# Shaping a minibinder against Euzebya signal peptidase

The binder covers a patch of signal peptidase from Euzebya where strands and loops present aliphatic and aromatic side chains, with arginines alongside. It is an 87-residue minibinder that meets this surface with two helices.

Target sequence: MAVLLAVLLGTARLVTLPRVTVEGPSMLPTLLPGDRLLVLPGPVRPGCLVVVSHPRNPGLLLVKRADAVDRRTVTVRGDNPSASTDSRHFGPVPRRLVLGRPVYRYSPADRSGWLWST

Starting binder: NPEEEEEELEEELAEWLEEQDRIMERYYRAAEAVVREIMEERGASPEAIRREMEQARRIYRRNRRDYREELEGEADERLREFRRAAA

Predicted starting complex, target first:
Amino acid sequence: MAVLLAVLLGTARLVTLPRVTVEGPSMLPTLLPGDRLLVLPGPVRPGCLVVVSHPRNPGLLLVKRADAVDRRTVTVRGDNPSASTDSRHFGPVPRRLVLGRPVYRYSPADRSGWLWST
Amino acid sequence: NPEEEEEELEEELAEWLEEQDRIMERYYRAAEAVVREIMEERGASPEAIRREMEQARRIYRRNRRDYREELEGEADERLREFRRAAA
Repeated sequence: MAVLLAVLLGTARLVTLPRVTVEGPSMLPTLLPGDRLLVLPGPVRPGCLVVVSHPRNPGLLLVKRADAVDRRTVTVRGDNPSASTDSRHFGPVPRRLVLGRPVYRYSPADRSGWLWST
Repeated sequence: NPEEEEEELEEELAEWLEEQDRIMERYYRAAEAVVREIMEERGASPEAIRREMEQARRIYRRNRRDYREELEGEADERLREFRRAAA
């Protein structure tokens, strides 16, 4: 029964959503180190949170805020400028390196909630 | 025939816009399902879960509208490029 139900619901395409853990202080006070976030693909607009691959170190993922968005690139900034390495240092990020938007903080439990601030 | 080709492009762009809407809805519903599961695991009441989902749906509708507007701008740009090349 459960297997048959899972097969039927599997055609609804069980989507595995990326999860990221915030490291470092660059997004203070918005996000604290250790916050765990659920990430969606979706529209990137000025003011939204984004996860990007570092343009000069593709294995390194960054959680930042989109400051400016155009057809080809996104300019990103940390919410804590003095502790952030962002587009002031590496320039605009190509759109293909934008991996998604953090939408929900699921840990810690007492600060859980949606992150749709814009 | 350029006029016929333009009409075909317009139809393709309209279908692409509708497909983007379906894709976005699919991802947002998946996120709601994950969040519901997390809240249930933590013992959240059915009412707390409903309120969280209502908030998510209001925000989703706003973001869908904004994203659709952005994509419509991209479709319009593509049509302008076609018309310019056909001139």

All structures and binding effects here are predictions from modelled interfaces, not measurements. Each trial makes replacements in the incumbent, the best binder so far, and is compared with it.

## Trial 1

Problem: What follows from changing Asp66 to Glu in the binder's second helix?

Solution: Predicted binding is about the same. Like Asp, Glu touches the target's Arg45 and makes a backbone hydrogen bond there. It adds a salt bridge to that arginine, without evident benefit, so Asp66 stays.

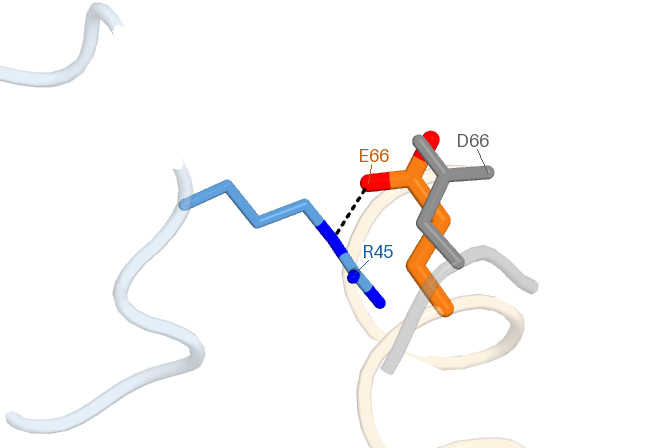
Asp66 to Glu beside Arg45, with the old side chain gray, the new one orange and target residues blue. Only one of the repeated predictions is pictured each time, with dashes for its possible hydrogen bonds; only those that persist from model to model count as bonds in the text.

## Trial 2

Problem: How does the first helix respond to Met24 to Tyr?

Solution: The replacement is predicted to improve binding, and joins the incumbent. Met only grazes the target's Pro43, whereas Tyr rests against Pro41 and Gly42 in the same loop. A flat ring plausibly suits a surface of proline and exposed backbone. The binder's Tyr27, Asp66 and Tyr67 also gain contacts.

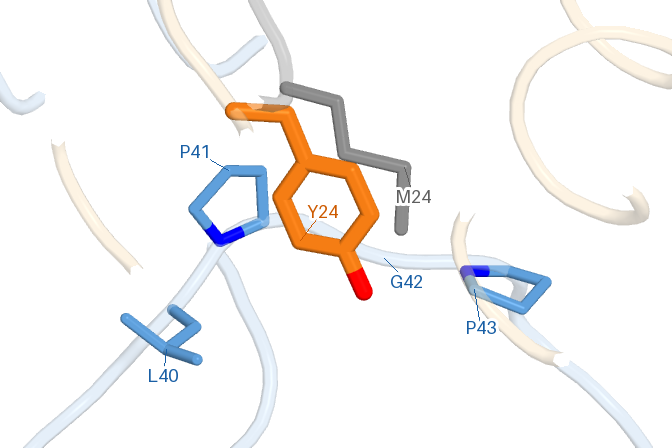
Met24 to Tyr with target Leu40, Pro41, Gly42 and Pro43.

## Trial 3

Problem: Does Ile59 to Leu, an exchange of isomers in the second helix, matter?

Solution: The modelled interface deteriorates, and Ile59 stays. Both side chains touch the target's Trp116, so the contacts do not explain the loss. Ile's branching may fit the indole better.

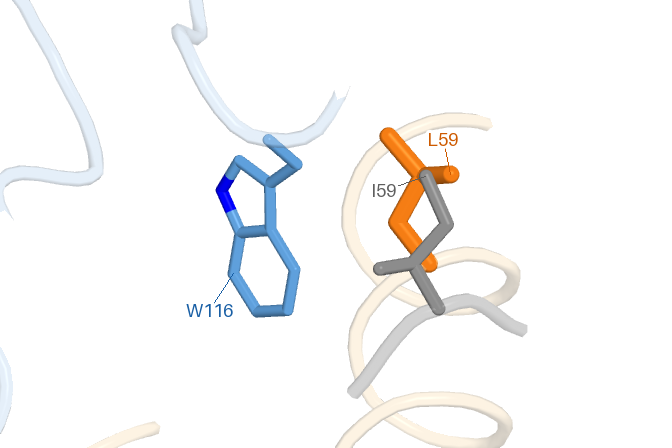
Ile59 to Leu beside target Trp116.

## Trial 4

Problem: What comes of combining Ile23 to Glu in the first helix with Glu70 to Gln in the second?

Solution: Predicted binding is essentially unchanged, and neither is adopted. Position 23 has no lasting target contact either way. Gln70 keeps Glu's hydrogen bond to the target's Val44 backbone, but the salt bridge to Arg95 becomes a hydrogen bond. Both effects could be small, or they could cancel.

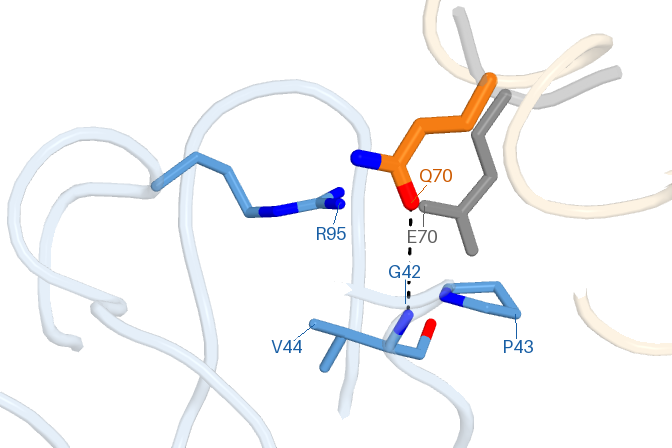
Glu70 to Gln with target Gly42, Pro43, Val44 and Arg95.

## Trial 5

Problem: What happens with Tyr24 to Leu together with Glu70 to Arg?

Solution: The pair is predicted to weaken binding and is dropped. Leu24 touches the target's Pro43 instead of Pro41 and Gly42, while Arg70 loses Glu's links to Val44 and Arg95. The pose shifts, and the first helix loses contacts with target Val15 and Leu17. Removing the ring or placing positive charge near arginines could each be responsible.

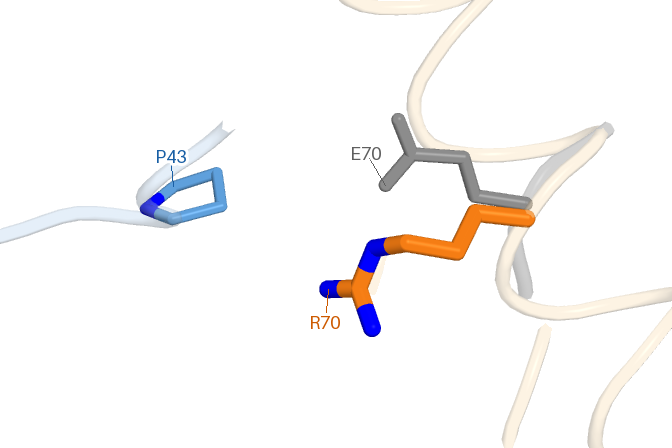
Glu70 to Arg with target Pro43, the old binder overlaid on the new pose.

## Trial 6

Problem: What does Tyr67 to Phe, which removes a hydroxyl from the second helix, do?

Solution: The change is computed to be neutral, and Tyr67 remains. Either ring lies against the target's Pro41, Gly42 and Pro43, suggesting that the hydroxyl contributes little.

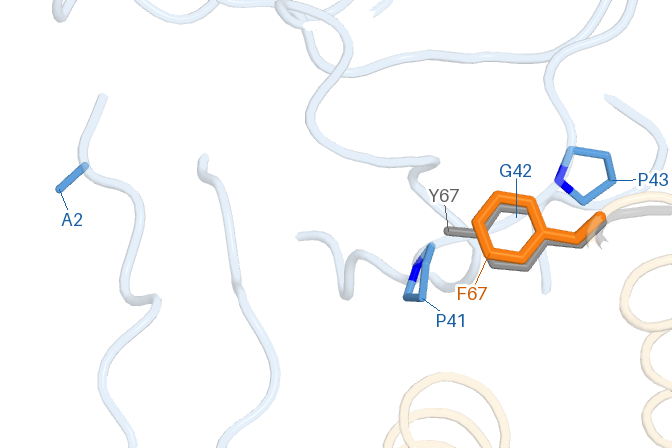
Tyr67 to Phe with target Pro41, Gly42 and Pro43.

## Trial 7

Problem: What is the effect of Arg80 to Gln, late in the second helix?

Solution: Predicted binding holds level, and the incumbent stands. Arg80 sits near the target's like-charged Arg71, whereas Gln makes no persistent contact. Any relief may be offset as the binder's Arg62 approaches target Arg45.

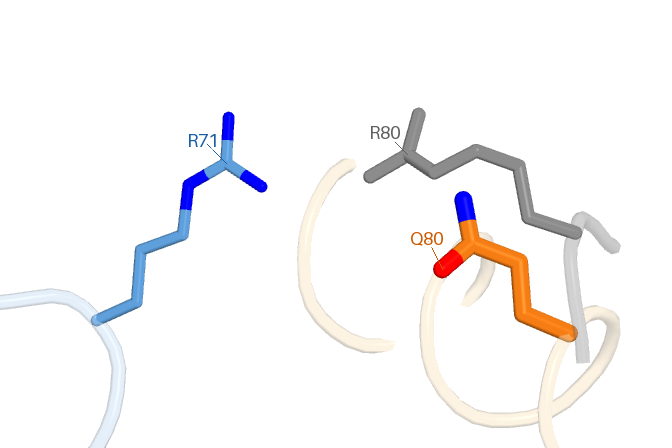
Arg80 to Gln with target Arg71.

## Trial 8

Problem: How does Asp66 to Glu fare with Tyr24 present?

Solution: Again the modelled interface is about as good, and Asp66 stays. Here Asp has the salt bridge to the target's Arg45, and Glu loses it while still touching Pro43. Since neither gaining nor losing this bridge registers, it probably matters little.

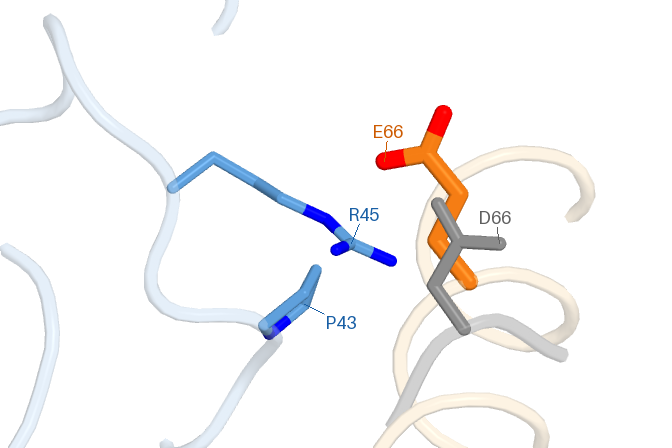
Asp66 to Glu with target Pro43 and Arg45.

## Trial 9

Problem: What results from Tyr27 to Ile in the first helix plus Asn63 to Val in the second?

Solution: The combination is predicted to impair binding severely and is discarded. In the incumbent, Tyr27 spans the target's Val15, Leu17, Pro18 and Pro41, while Asn63 touches Pro43 and hydrogen-bonds to Arg45. The variant cannot be placed reliably, so its contacts are unknown. Losing either the broad ring or the polar group could be the cause.

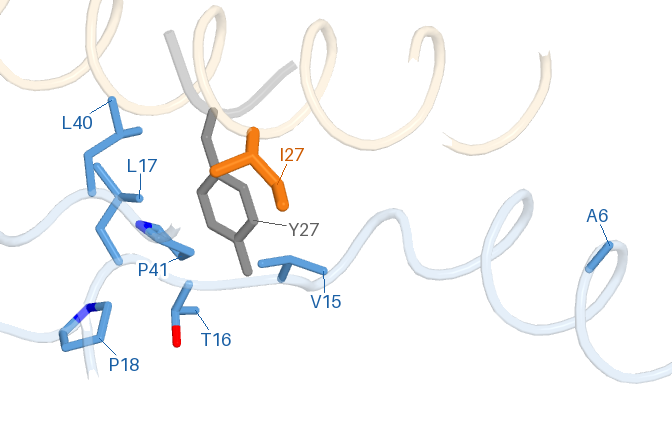
Tyr27 to Ile with target residues including Val15, Leu17, Pro18 and Pro41.

## Trial 10

Problem: How does Val35 to Leu, adding one carbon in the first helix, turn out?

Solution: It is computed to be strongly unfavorable, so Val35 stays. Leu still meets the target's Tyr104 and Trp114, but the binder's Tyr24 loses target Gly42, and Glu70 loses its bond to target Val44. Extra bulk against the aromatic rings may disturb how the helices sit.

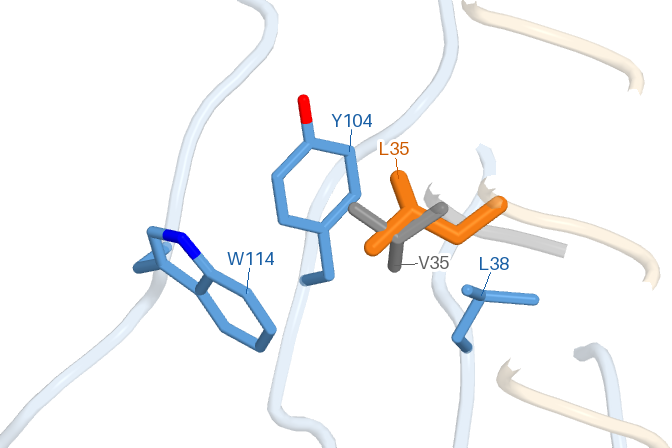
Val35 to Leu with target Leu38, Tyr104 and Trp114.

## Trial 11

Problem: What does Arg80 to Asn bring?

Solution: Predicted binding hardly moves, and Arg80 is retained. Like Gln, Asn removes the positive charge near the target's Arg71 and forms no stable contact. That repulsion appears unimportant.

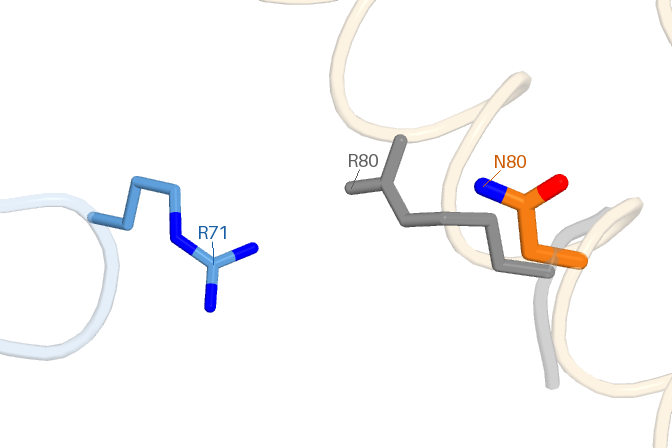
Arg80 to Asn with target Arg71.

## Trial 12

Problem: What follows from Glu5 to Ala, early in the first helix, with Asn63 to Asp?

Solution: The modelled interface improves, and both replacements are carried forward. Position 5 makes no consistent target contact before or after. Asn63 touches the target's Pro43 and hydrogen-bonds to Arg45; Asp makes a backbone hydrogen bond with Arg45, forms salt bridges to Arg45 and Arg101, and touches Trp116. The binder's Tyr28 and Tyr60 also reach that tryptophan. A carboxylate between arginines is an appealing explanation, though neither replacement is tested alone.

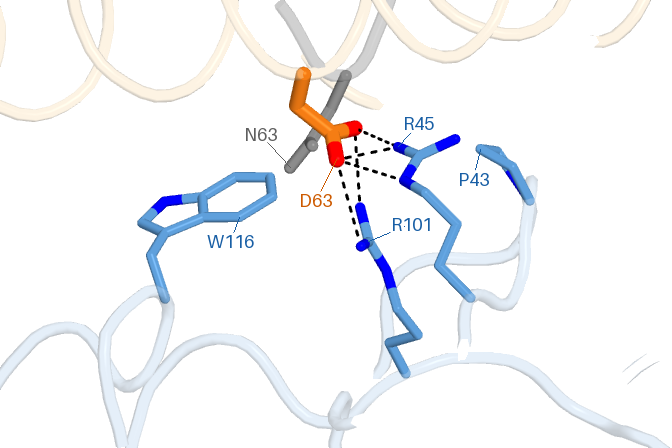
Asn63 to Asp with target Pro43, Arg45, Arg101 and Trp116.

## Trial 13

Problem: How does the interface take Tyr24 to Lys?

Solution: Lys is predicted to weaken binding, so Tyr24 stays. The ring covers the target's Leu40, Gly42 and Pro43, whereas Lys finds no settled contact. The binder's Tyr60 and Asp63 also lose target Trp116. A flexible, charged chain seems a poor match for this largely nonpolar spot.

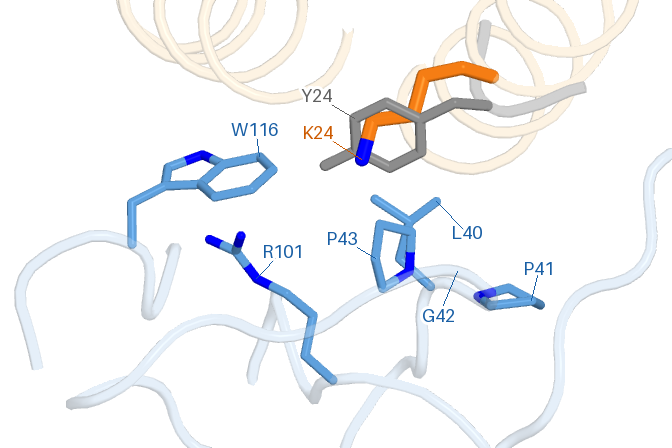
Tyr24 to Lys with target Leu40 through Pro43, Arg101 and Trp116.

## Trial 14

Problem: What does Ala30 to Val do in the first helix?

Solution: The modelled interface deteriorates sharply, and Ala30 is kept. Ala touches the target's Leu17, and Val reaches Val15 as well, so lost contacts are not the explanation. Val may crowd the site, and its branching suits a helix less well.

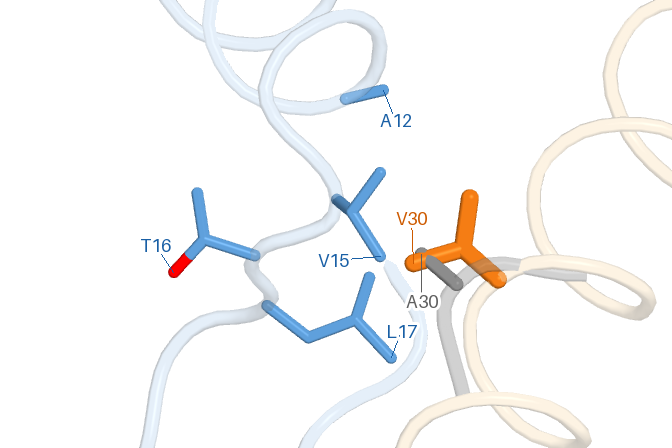
Ala30 to Val with target Ala12, Val15, Thr16 and Leu17.

## Trial 15

Problem: What does Ile23 to Glu do on its own?

Solution: It is computed to be favorable and enters the incumbent. Neither side chain holds a target contact, and the binder's Asp63 loses target Trp116, so contacts do not account for the gain. Glu may suit an exposed position or complement the target's arginines at a distance. Its neutral showing in trial 4 involves Gln70 and an earlier incumbent, so context may matter.

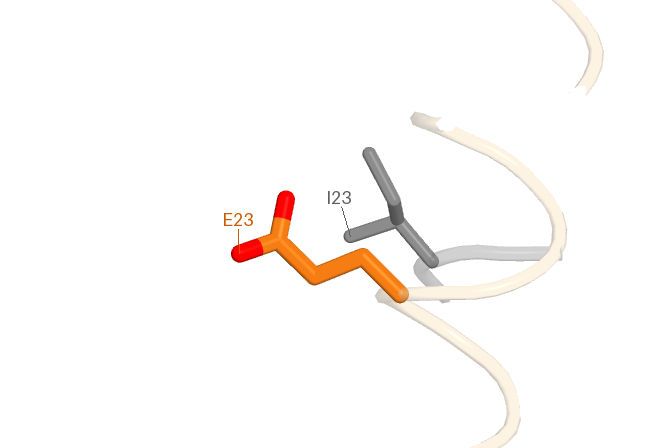
Ile23 to Glu, with no target residue close enough to be drawn.

## Trial 16

Problem: What comes of Val35 to Ile, which keeps Val's branching and adds a carbon?

Solution: Ile is predicted to impair binding greatly, and Val35 stays. It adds the target's Leu38 to the contacts with Tyr104 and Trp114, but the binder's Tyr24 loses Leu40 and Pro43, and Tyr28 loses Trp116. Since Leu and Ile both fare badly, size is the likely limit.

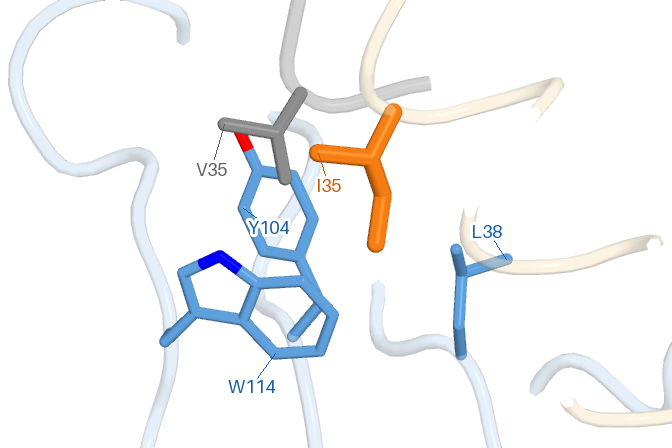
Val35 to Ile with target Leu38, Tyr104 and Trp114.

## What the target wants

The best design is the incumbent from trial 15, carrying Glu5 to Ala, Ile23 to Glu, Met24 to Tyr and Asn63 to Asp. Its interface is confidently modelled, and it is predicted to bind far better than the start.

Final binder: NPEEAEEELEEELAEWLEEQDREYERYYRAAEAVVREIMEERGASPEAIRREMEQARRIYRRDRRDYREELEGEADERLREFRRAAA

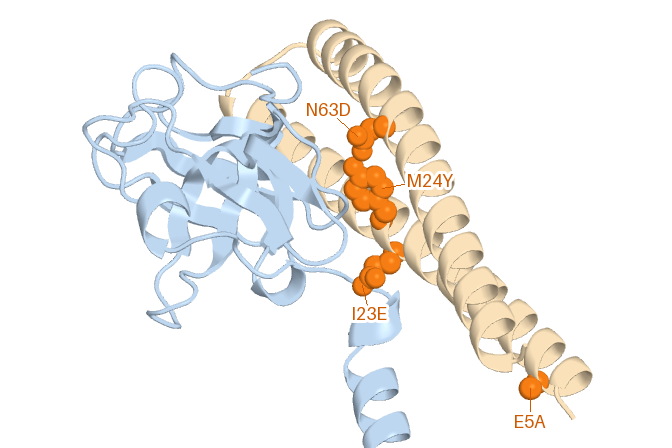
The final complex, with the target pale blue, the binder pale orange and side chains that differ from the start as orange spheres.

The predictions favor aromatic rings along the target's Leu40 to Pro43 stretch: Tyr at binder position 24, and Tyr or Phe at 67. The binder's Tyr27 bridges to target Val15 and Leu17, though it is never replaced alone. Small side chains are preferred at binder positions 30 and 35, with Ala against target Leu17 and Val against target Tyr104 and Trp114. Beside target Trp116, Ile beats Leu at binder position 59.

Acidic side chains appear to suit the target's arginines, with the binder's Asp63 pairing with Arg45 and Arg101, and Glu70 with Arg45. Glu is also favored at binder position 23, while 66 and 80 tolerate the alternatives tried. The binder's Arg42 and Glu52 supply hydrogen bonds but remain untested.

The predictions argue against removing the ring at 24, possibly against positive charge at 70, and most strongly against extra bulk at 30 or 35, even when it adds a contact.